The target is 8-oxo-dGTP diphosphatase from the Microgenomates group, and its sequence, possibly one domain of the protein, is: MTSKMRKVPKIVTLFILNSENKLLIVKRSKNKWILADKWGYPGGVMEKGETTETAVHREVVPKVGFDVTIANIGKKQRMILSNKEVDVIPVLCRSDSSEVKLNYKNSKYKWIDPKELLTYNLGVKKDFVIKMTKSVGLIIQ
The starting minibinder, the first template, is: MVREMAELIAFYPLLNVLLDRFEERAAREISRRVPPGEVDRRMRALNREVMAEAARLRAESGLPPLQ

Predicted structure:
């Protein structure tokens, strides 16, 4: 049996640092039905044929209100959710602005010390987060 | 779809963008089957089911309960 050809969904997950080297996290709106009011990363689903660079610039401005400089594109991380493969591409970004204008999907933001990242979601699979941040050169301890 | 969302919440909750996609698909599927006034109730019921499954997955993996 030949393997089926699949288009694996690709997402970009953005680690955005400001001029004080603080990391941006965003909080899901209370209006969301699923997992409302919880912290996460900015990001988006890549479109077919889109480069990682194009996806980052397309996604970031509508979601946080400023554009970024891409500092590093990390190694693609494969996730398997109920036998469905998803590729996560971590991207380290820098911003000259700390002024965030969120769209409707997120209600709050915070600039945190990267060393605090793992405290915002107790019980996550730390090795996945560590692999993502390590692959882009972000130190979170 | 419940299992996938539950796995994401149980183990990768900071990946909000993927959860947004699952949520949008679920809302579309529900809106085809129920009157517009029922979509919110059905989506919140889905959330309860997803959160219960996420809690079960974490317990099976020896992780503390979600907070």
């Amino acid at each position: 049996m030949t393997s089926k050809m699949r288009k694996v969904p690709k997402i970009v997950t953005l680690f955005i640092l400001n001029s004080e080297n603080k990391l941006l996290i965003v909080k899901r709106s209370k209006n969301k039905w699923i997992l409302a009011d919880k912290w996460g990363y900015p990001g988006g689903v890549m479109e077919k044929g889109e480069t990682t660079e194009t996806a980052v610039h397309r996604e970031v401005v509508p979601k946080v209100g400023f554009d970024v400089t891409i500092a590093n594109i990390g190694k693609k991380q494969r996730m398997i959710l109920s036998n469905k493969e998803v590729d996560v591409i971590p991207v380290l970004c820098r911003s000259d602005s700390s002024e965030v204008k969120l769209n409707y999907k997120n209600s709050k933001y915070k600039w945190i010390d990267p060393k605090e990242l793992l405290t915002y979601n107790l019980g996550v699979k730390k090795d996945f987060v560590i692999k993502m941040t390590k692959s882009v050169g972000l130190i979170i301890q | 779809m419940v299992r996938e969302m539950a796995e994401l919440i149980a183990f990768y909750p900071l990946l909000n963008v993927l959860l947004d996609r699952f949520e949008e698909r679920a809302a579309r599927e529900i809106s085809r089957r129920v009157p517009p006034g029922e979509v919110d109730r059905r989506m919140r019921a889905l959330n309860r089911e997803v959160m219960a499954e996420a809690a079960r997955l974490r317990a099976e993996s020896g992780l503390p309960p979600l907070q």
Every structure and every effect on binding described here was computed; none was measured in an experiment.

### Mutant 1: L8S and L19H

L8, on the binder's first helix, sat only loosely near the target's M79 and L81. L19, on the second helix, lay against the target's I34 and L35. For this binder, the paired substitutions L8S and L19H were predicted to hinder binding, by a large margin, and the template stayed as it was. The mutant had no reliable predicted pose, so its new contacts cannot be described. Both changes put polar groups where leucines had faced mostly greasy target residues, which may be the reason, though the two were not separated.

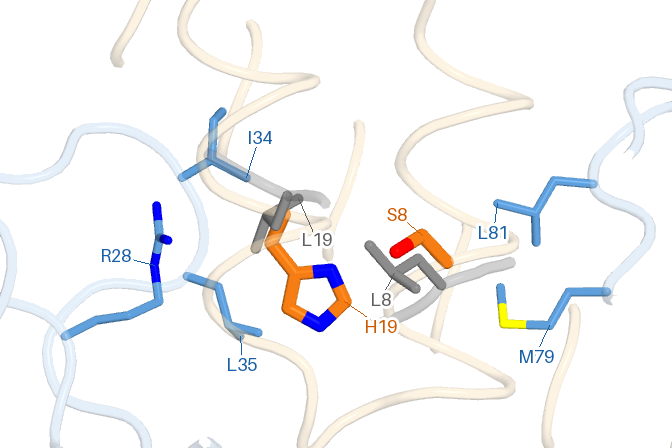
L8S and L19H laid onto the template's pose, with old side chains gray, new ones orange and the target's R28, I34, L35, M79 and L81 blue. The close-ups each come from a single predicted structure, whose polar contacts are dashed; the description keeps to bonds found in a majority of the models.

### Mutant 2: L15Q

L15, in the loop between the binder's first two helices, rested on the target's T13, Y41 and M79. For the L15Q variant, the interface with the target was predicted to bind far worse, and the starting design remained the template. No dependable pose came with this mutant either. Glutamine's polar end may have suited the spot beside M79 poorly in this version of the binder.

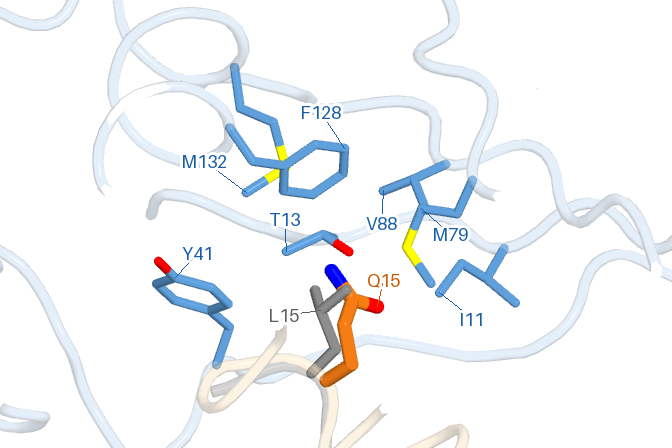
L15Q laid onto the template's pose, near the target's T13, Y41 and M79.

### Mutant 3: R21F and R58N

R21, on the binder's second helix, lay along the target's V45. R58, on the third helix, used its side chain to hydrogen-bond to the backbone of the target's L122. The R21F and R58N variant, set against the template, was a stronger predicted binder of the target, a plain gain, and became the new template. F21 now rested on the target's V8 and P9, while N58 made no steady contact. The binder's E4 gained a salt bridge with K84, and its R44 moved off W33. A likely reason is that a greasy ring suits V8 and P9, but the substitutions came together and neither can claim the credit.

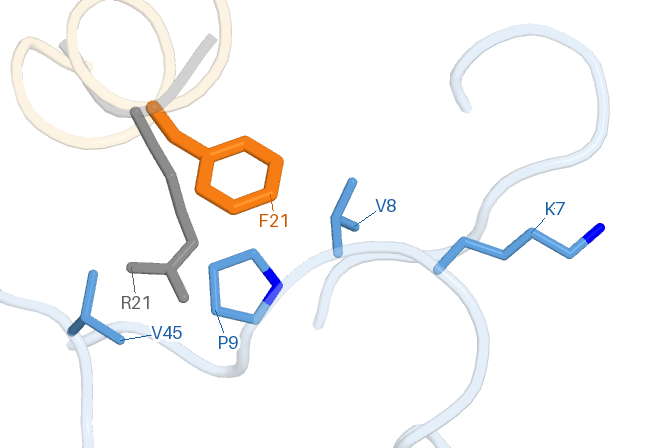
R21F beside the target's K7, V8, P9 and V45.

### Mutant 4: L14F

L14, in the binder's first loop, touched the target's W39 with its side chain and shared a backbone hydrogen bond with Y41. The L14F variant bound the target better, according to the prediction. The gain was plain, and F14 was carried forward in a new template. The backbone bond stayed, and the ring reached W39, G40, Y41, Y120, N121 and L122. The binder's N47 lost its hydrogen bond to the backbone of L35. Since this was a single substitution, the gain belongs to it, probably because a larger aromatic side chain better filled a site lined with aromatic residues.

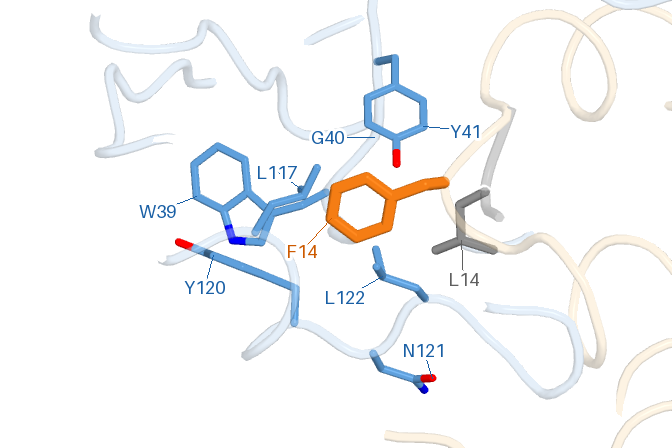
L14F among the target's W39, G40, Y41, L117, Y120, N121 and L122.

### Mutant 5: L15Q

The same substitution as in mutant 2 was now made beside F14. In this template, L15 lay against the target's Y41 and M79. Against the target, the L15Q variant was predicted to perform on par with the template, which was kept. Q15 hydrogen-bonded to T13 and still rested on M79, but left Y41. The new polar bond may have paid for the lost contact. Why the same change looked so costly in the starting design is not explained by the contacts.

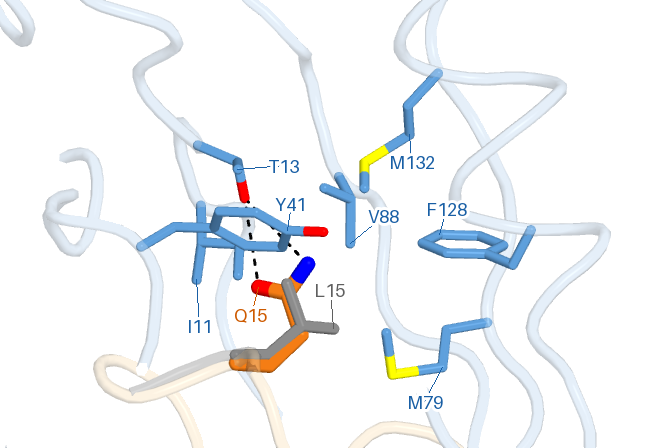
L15Q near the target's T13, Y41 and M79.

### Mutant 6: N47W

N47, on the binder's third helix, lay against the target's W33 and I34. The N47W substitution made predicted binding much weaker, and the template did not change. W47 kept both neighbors and added L35. Elsewhere, the binder's F14 gained F128 and V129, while L15 lost Y41. More contact at position 47 thus came with a worse result; the likely cause is that tryptophan was too bulky for a place that had held a small asparagine.

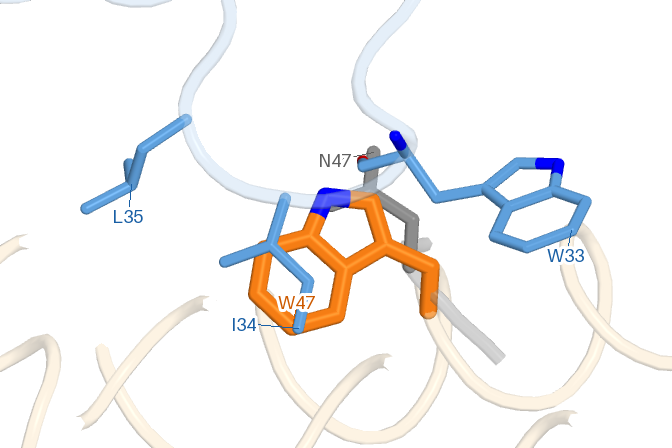
N47W against the target's W33, I34 and L35.

### Mutant 7: Y12E and N58R

Y12, in the binder's first loop, touched the target's M79, L81, K125 and F128. N58, on the third helix, came only loosely near V124. For this binder, Y12E with N58R was predicted to be binding-neutral, and the template stayed. E12 kept M79 and F128 but lost L81 and K125. R58 hydrogen-bonded to the backbone of G123 and lay against that residue. The binder's F14 let go of L122, and its L18 of M79. Contacts gained at 58 may have offset those lost at 12, though the pair was not split.

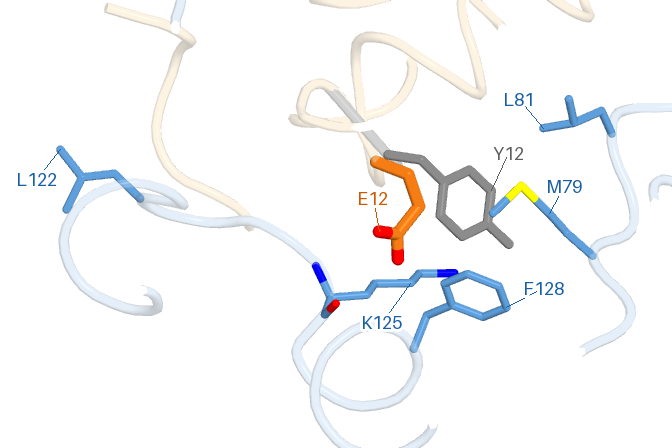
Y12E near the target's M79, L81, L122, K125 and F128.

### Mutant 8: F14K

F14 still sat among the target's W39, G40, Y41, Y120, N121 and L122, with its backbone bonded to Y41. For the F14K variant, the interface with the target was predicted to bind far worse, and F14 was retained. The mutant had no trustworthy pose. Lysine carries a charge and has no ring, so it was probably a poor replacement in this largely aromatic site.

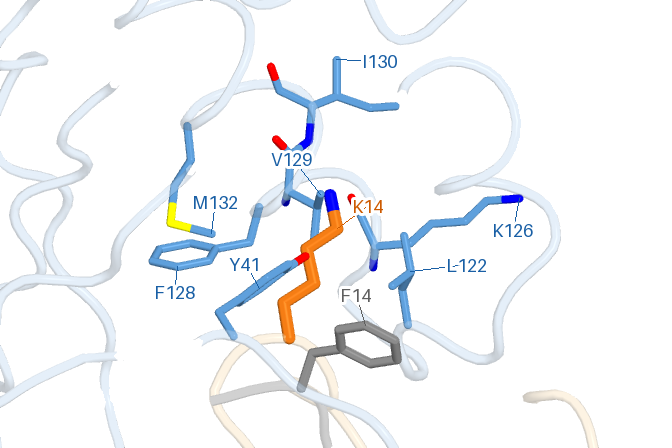
F14K laid onto the template's pose, near the target's Y41, L122, K126, F128 and V129.

### Mutant 9: F11E, Y12E and N58R

This mutant repeated the substitutions of mutant 7 and added F11E. F11, at the end of the binder's first helix, lay against the target's V124 and K125 and shared a backbone hydrogen bond with K125. Y12 and N58 had the contacts described for mutant 7. The triple variant, set against the template, was a stronger predicted binder of the target, a plain gain, and became the new template. E11 rested on K125, with backbone bonds to V124 and K125. E12 kept M79 and F128, and R58 hydrogen-bonded to the backbone of L122. The binder's F14 reached I25, and L15 regained T13. Because Y12E and N58R alone had been neutral, F11E probably made the difference, perhaps because a polar side chain suits the surface near lysine.

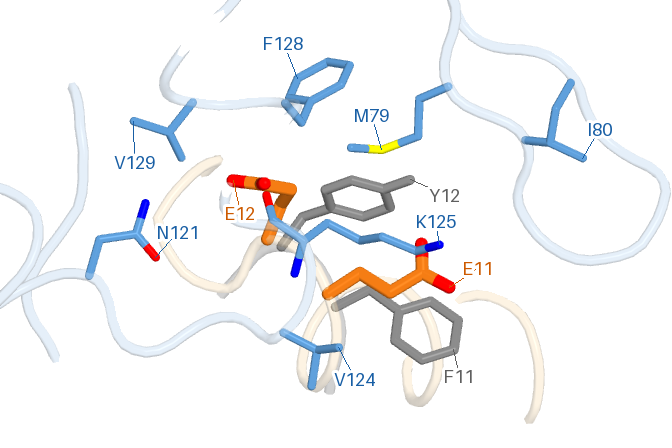
F11E and Y12E beside the target's M79, V124, K125 and F128.

### Mutant 10: E23T and N47Y

E23, on the binder's second helix, formed salt bridges with the target's R28 and K32, and its side chain hydrogen-bonded to the backbone of W33 and I34. N47 lay against W33 and I34. The E23T and N47Y variant was predicted to bind the target much worse, and the template was kept. Its pose was too uncertain to read. Threonine has no charge to offer R28 and K32, a likely part of the loss, but the bulkier tyrosine arrived with it.

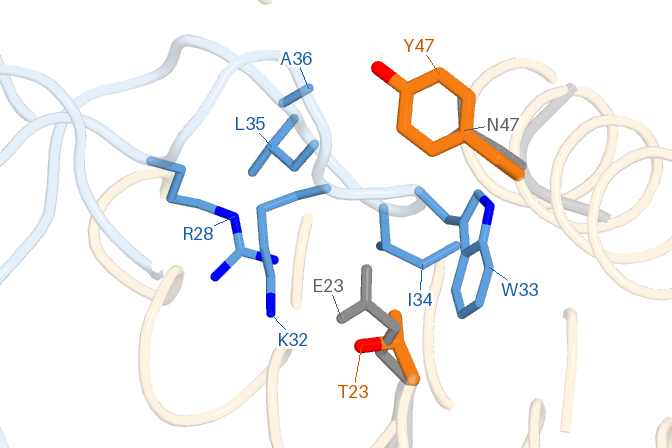
E23T and N47Y laid onto the template's pose, near the target's R28, K32, W33, I34 and L35.

### Mutant 11: N16T and D20E

N16, at the start of the binder's second helix, touched the target's R28 and G40. D20, one turn on, made salt bridges with R28 and K32. Against the target, the N16T and D20E variant was predicted to perform far worse than the template, which stayed in place. No firm pose was available. Glutamate keeps aspartate's charge, so lost charge cannot be the explanation; its extra length, or the change at 16, may be.

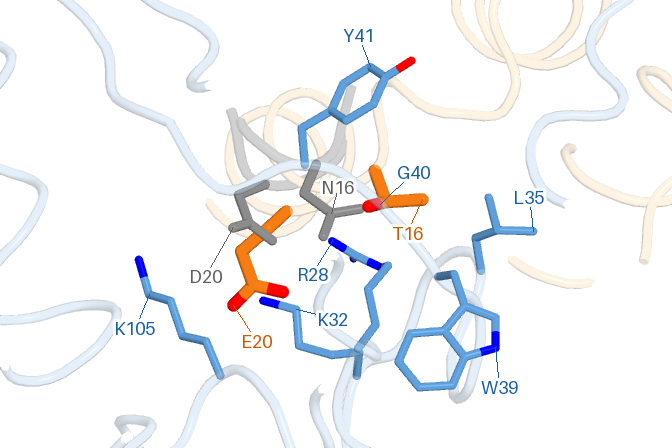
N16T and D20E laid onto the template's pose, near the target's R28, K32, W39, G40 and K105.

### Mutant 12: F14V, N16D and V17D

In this template, F14 touched the target's I25, W39, G40, Y41, L117, Y120 and N121. N16 lay against R28 and G40, and V17, on the binder's second helix, against I11, G43, G44 and V45. Together, F14V, N16D and V17D made predicted binding much weaker, and none was carried forward. The pose was unreliable. A likely contributor is the charge that V17D placed beside greasy I11 and V45, but valine's smaller size at 14 could also have mattered.

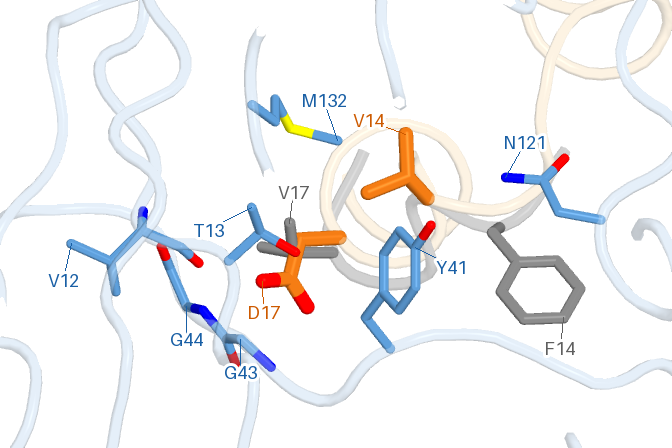
F14V and V17D laid onto the template's pose, near the target's T13, Y41, G43, G44 and N121.

### Mutant 13: P13G and M43G

P13, in the binder's first loop, touched the target's G123. M43, on the third helix, lay against W33. For this binder, P13G with M43G was predicted to hinder binding severely, and the template remained. Both glycines kept only loose contact with the target. E4 lost L81 and S82, and M5 lost I34, while E12 and F14 gained backbone hydrogen bonds to K125 and G123. Glycine removes side-chain contact and adds flexibility, which may explain the loss, though not which position mattered more.

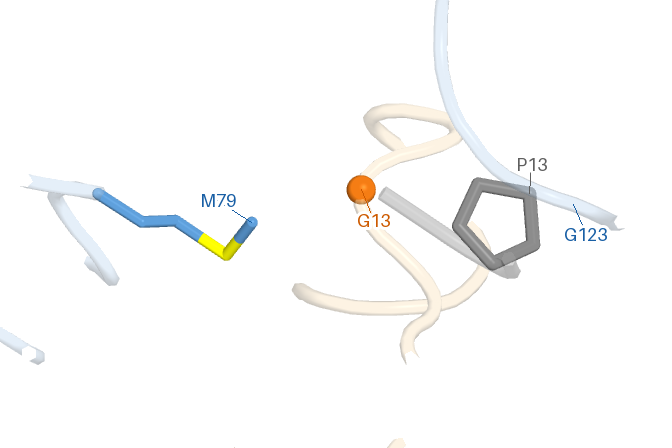
P13G near the target's M79 and G123, with the old binder laid onto the new pose.

### Mutant 14: E12L, L19Q and A27V

E12 touched the target's M79 and F128, L19 touched R28 and L35, and A27, on the binder's second helix, touched W33. For the E12L, L19Q and A27V variant, the interface with the target was predicted to bind far worse, and the template was unchanged. All three new residues kept those contacts, and Q19 added a hydrogen bond to R28. The binder's A10 and E11 lost backbone bonds to V124 and K125, respectively. The contacts do not settle why the mutant fell so far.

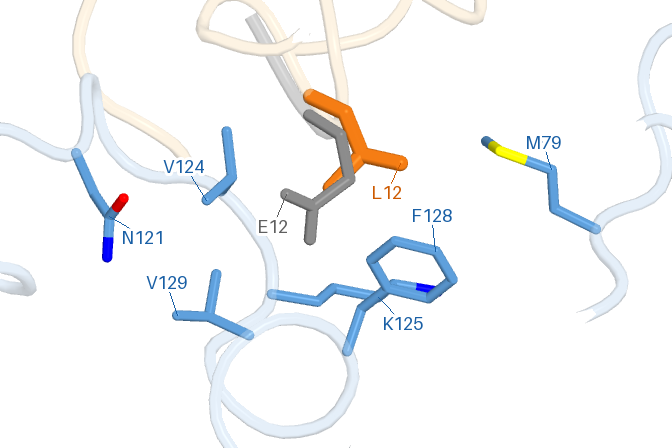
E12L near the target's M79, N121, V124, K125 and F128.

### Mutant 15: E4Q, L8H and L15V

E4, on the binder's first helix, touched the target's L81 and S82; L8 touched L81; and L15 touched T13, Y41 and M79. The E4Q, L8H and L15V variant, set against the template, was a much weaker predicted binder of the target, and the template stayed. It had no dependable pose. Histidine is more polar than leucine and may have suited L81 less well, but the three changes cannot be told apart.

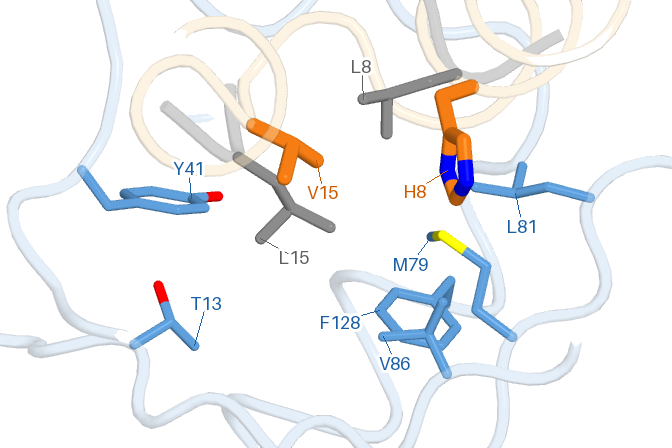
L8H and L15V laid onto the template's pose, near the target's T13, Y41, M79 and L81.

### Mutant 16: E11Q, R58L and Q67D

E11 lay against the target's K125 and had backbone bonds to V124 and K125. R58 hydrogen-bonded to the backbone of L122, and Q67, at the binder's end, sat loosely near K38. The E11Q, R58L and Q67D variant was predicted to bind the target about equally well, and the template was kept. Q11 turned to M79 and the backbone of I80, L58 rested on G123 and V124, and D67 stayed loose. New contacts probably made up for the old, which suggests that the backbone bonds at 11 can be given up.

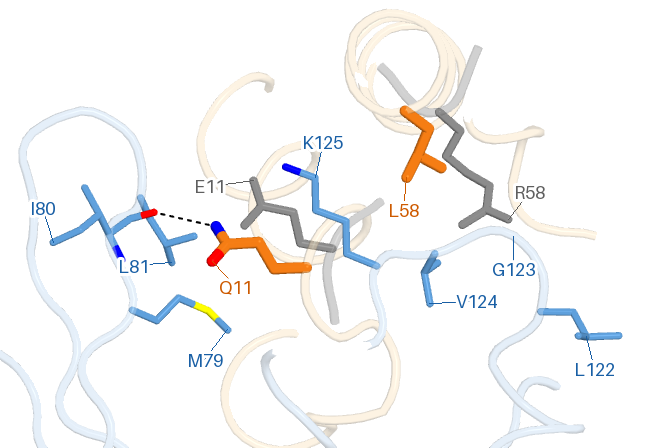
E11Q and R58L near the target's M79, I80, L122, G123, V124 and K125.

### Mutant 17: A10L, E12V and R44M

A10, on the binder's first helix, shared a backbone bond with the target's V124. E12 touched M79 and F128, and R44, on the third helix, lay against W33. Against the target, the A10L, E12V and R44M variant was predicted to perform far worse than the template, which stayed. L10 moved to K125, V12 kept its contacts, and M44 nearly left W33. Even a new salt bridge from the binder's E11 to K125 did not rescue the mutant. Leucine's added bulk at 10 may have disturbed the helix's fit, but the contacts do not prove it.

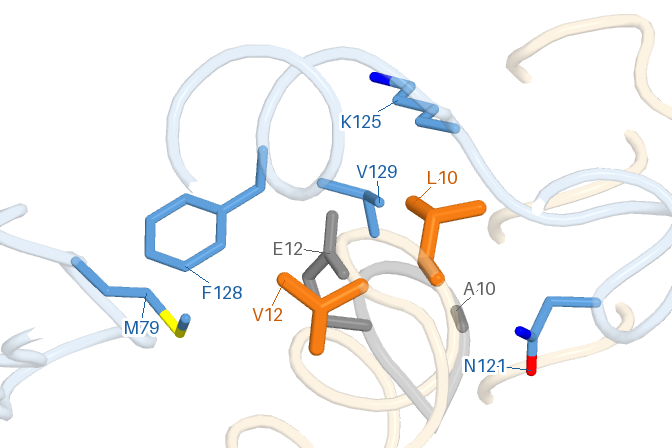
A10L and E12V near the target's M79, N121, K125, F128 and V129.

### Mutant 18: N16Q and D40N

N16 touched the target's R28 and G40, and D40, on the binder's third helix, hydrogen-bonded to W33. N16Q with D40N made predicted binding much weaker, and the template was not replaced. Q16 kept R28 but lost G40, while N40 kept its bond to W33. The binder's V17 also left V45. Glutamine's extra length may have fitted poorly beside G40, although D40N was never tested apart from it.

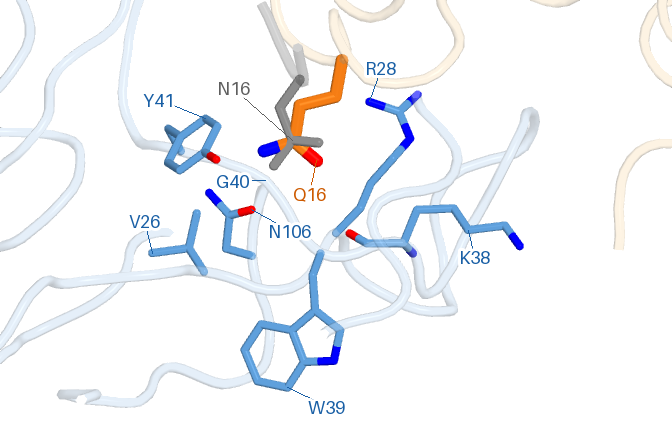
N16Q near the target's R28, W39, G40, Y41 and N106.

### The best design and what this target wants

The best design was mutant 9, predicted to bind far better than the start. It carries F11E, Y12E, L14F and R21F, with R58 back to its original identity: MVREMAELIAEEPFLNVLLDFFEERAAREISRRVPPGEVDRRMRALNREVMAEAARLRAESGLPPLQ

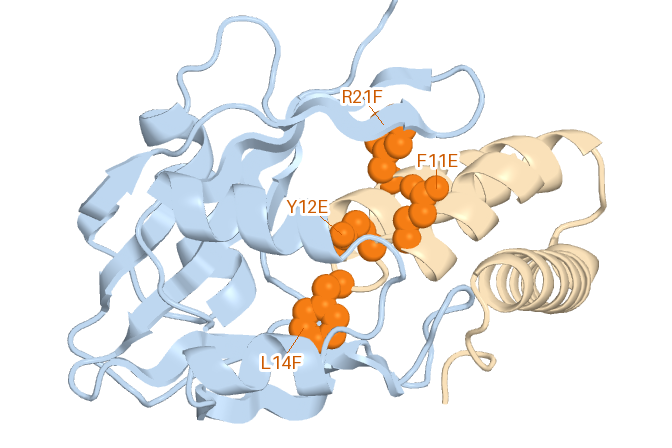
The whole final complex, with the target pale blue, the binder pale orange and the side chains that differ from the start shown as orange spheres.

The predictions favor a large aromatic side chain at position 14, among the target's W39, Y41 and Y120. Phenylalanine beat leucine there, and lysine is to be avoided. Acids at 20 and 23 face R28 and K32. Keeping D20 and E23 is the safer choice, though their replacements were tried only in company. Position 47, against W33 and I34, favors small asparagine over tryptophan.

N16 is also best kept: every mutant that replaced it fell sharply, always alongside other changes. V17 faces I11 and V45, where a greasy side chain makes sense and a charge is a risk. Phenylalanine at 21 came with a gain but was never isolated. Near K125, position 11 seems to favor a polar residue, glutamate or perhaps glutamine. Position 58 looks tolerant, while the effect of glutamine at 15 depended on the rest of the binder. Above all, added contacts alone did not predict success; size and polarity had to suit the site as well.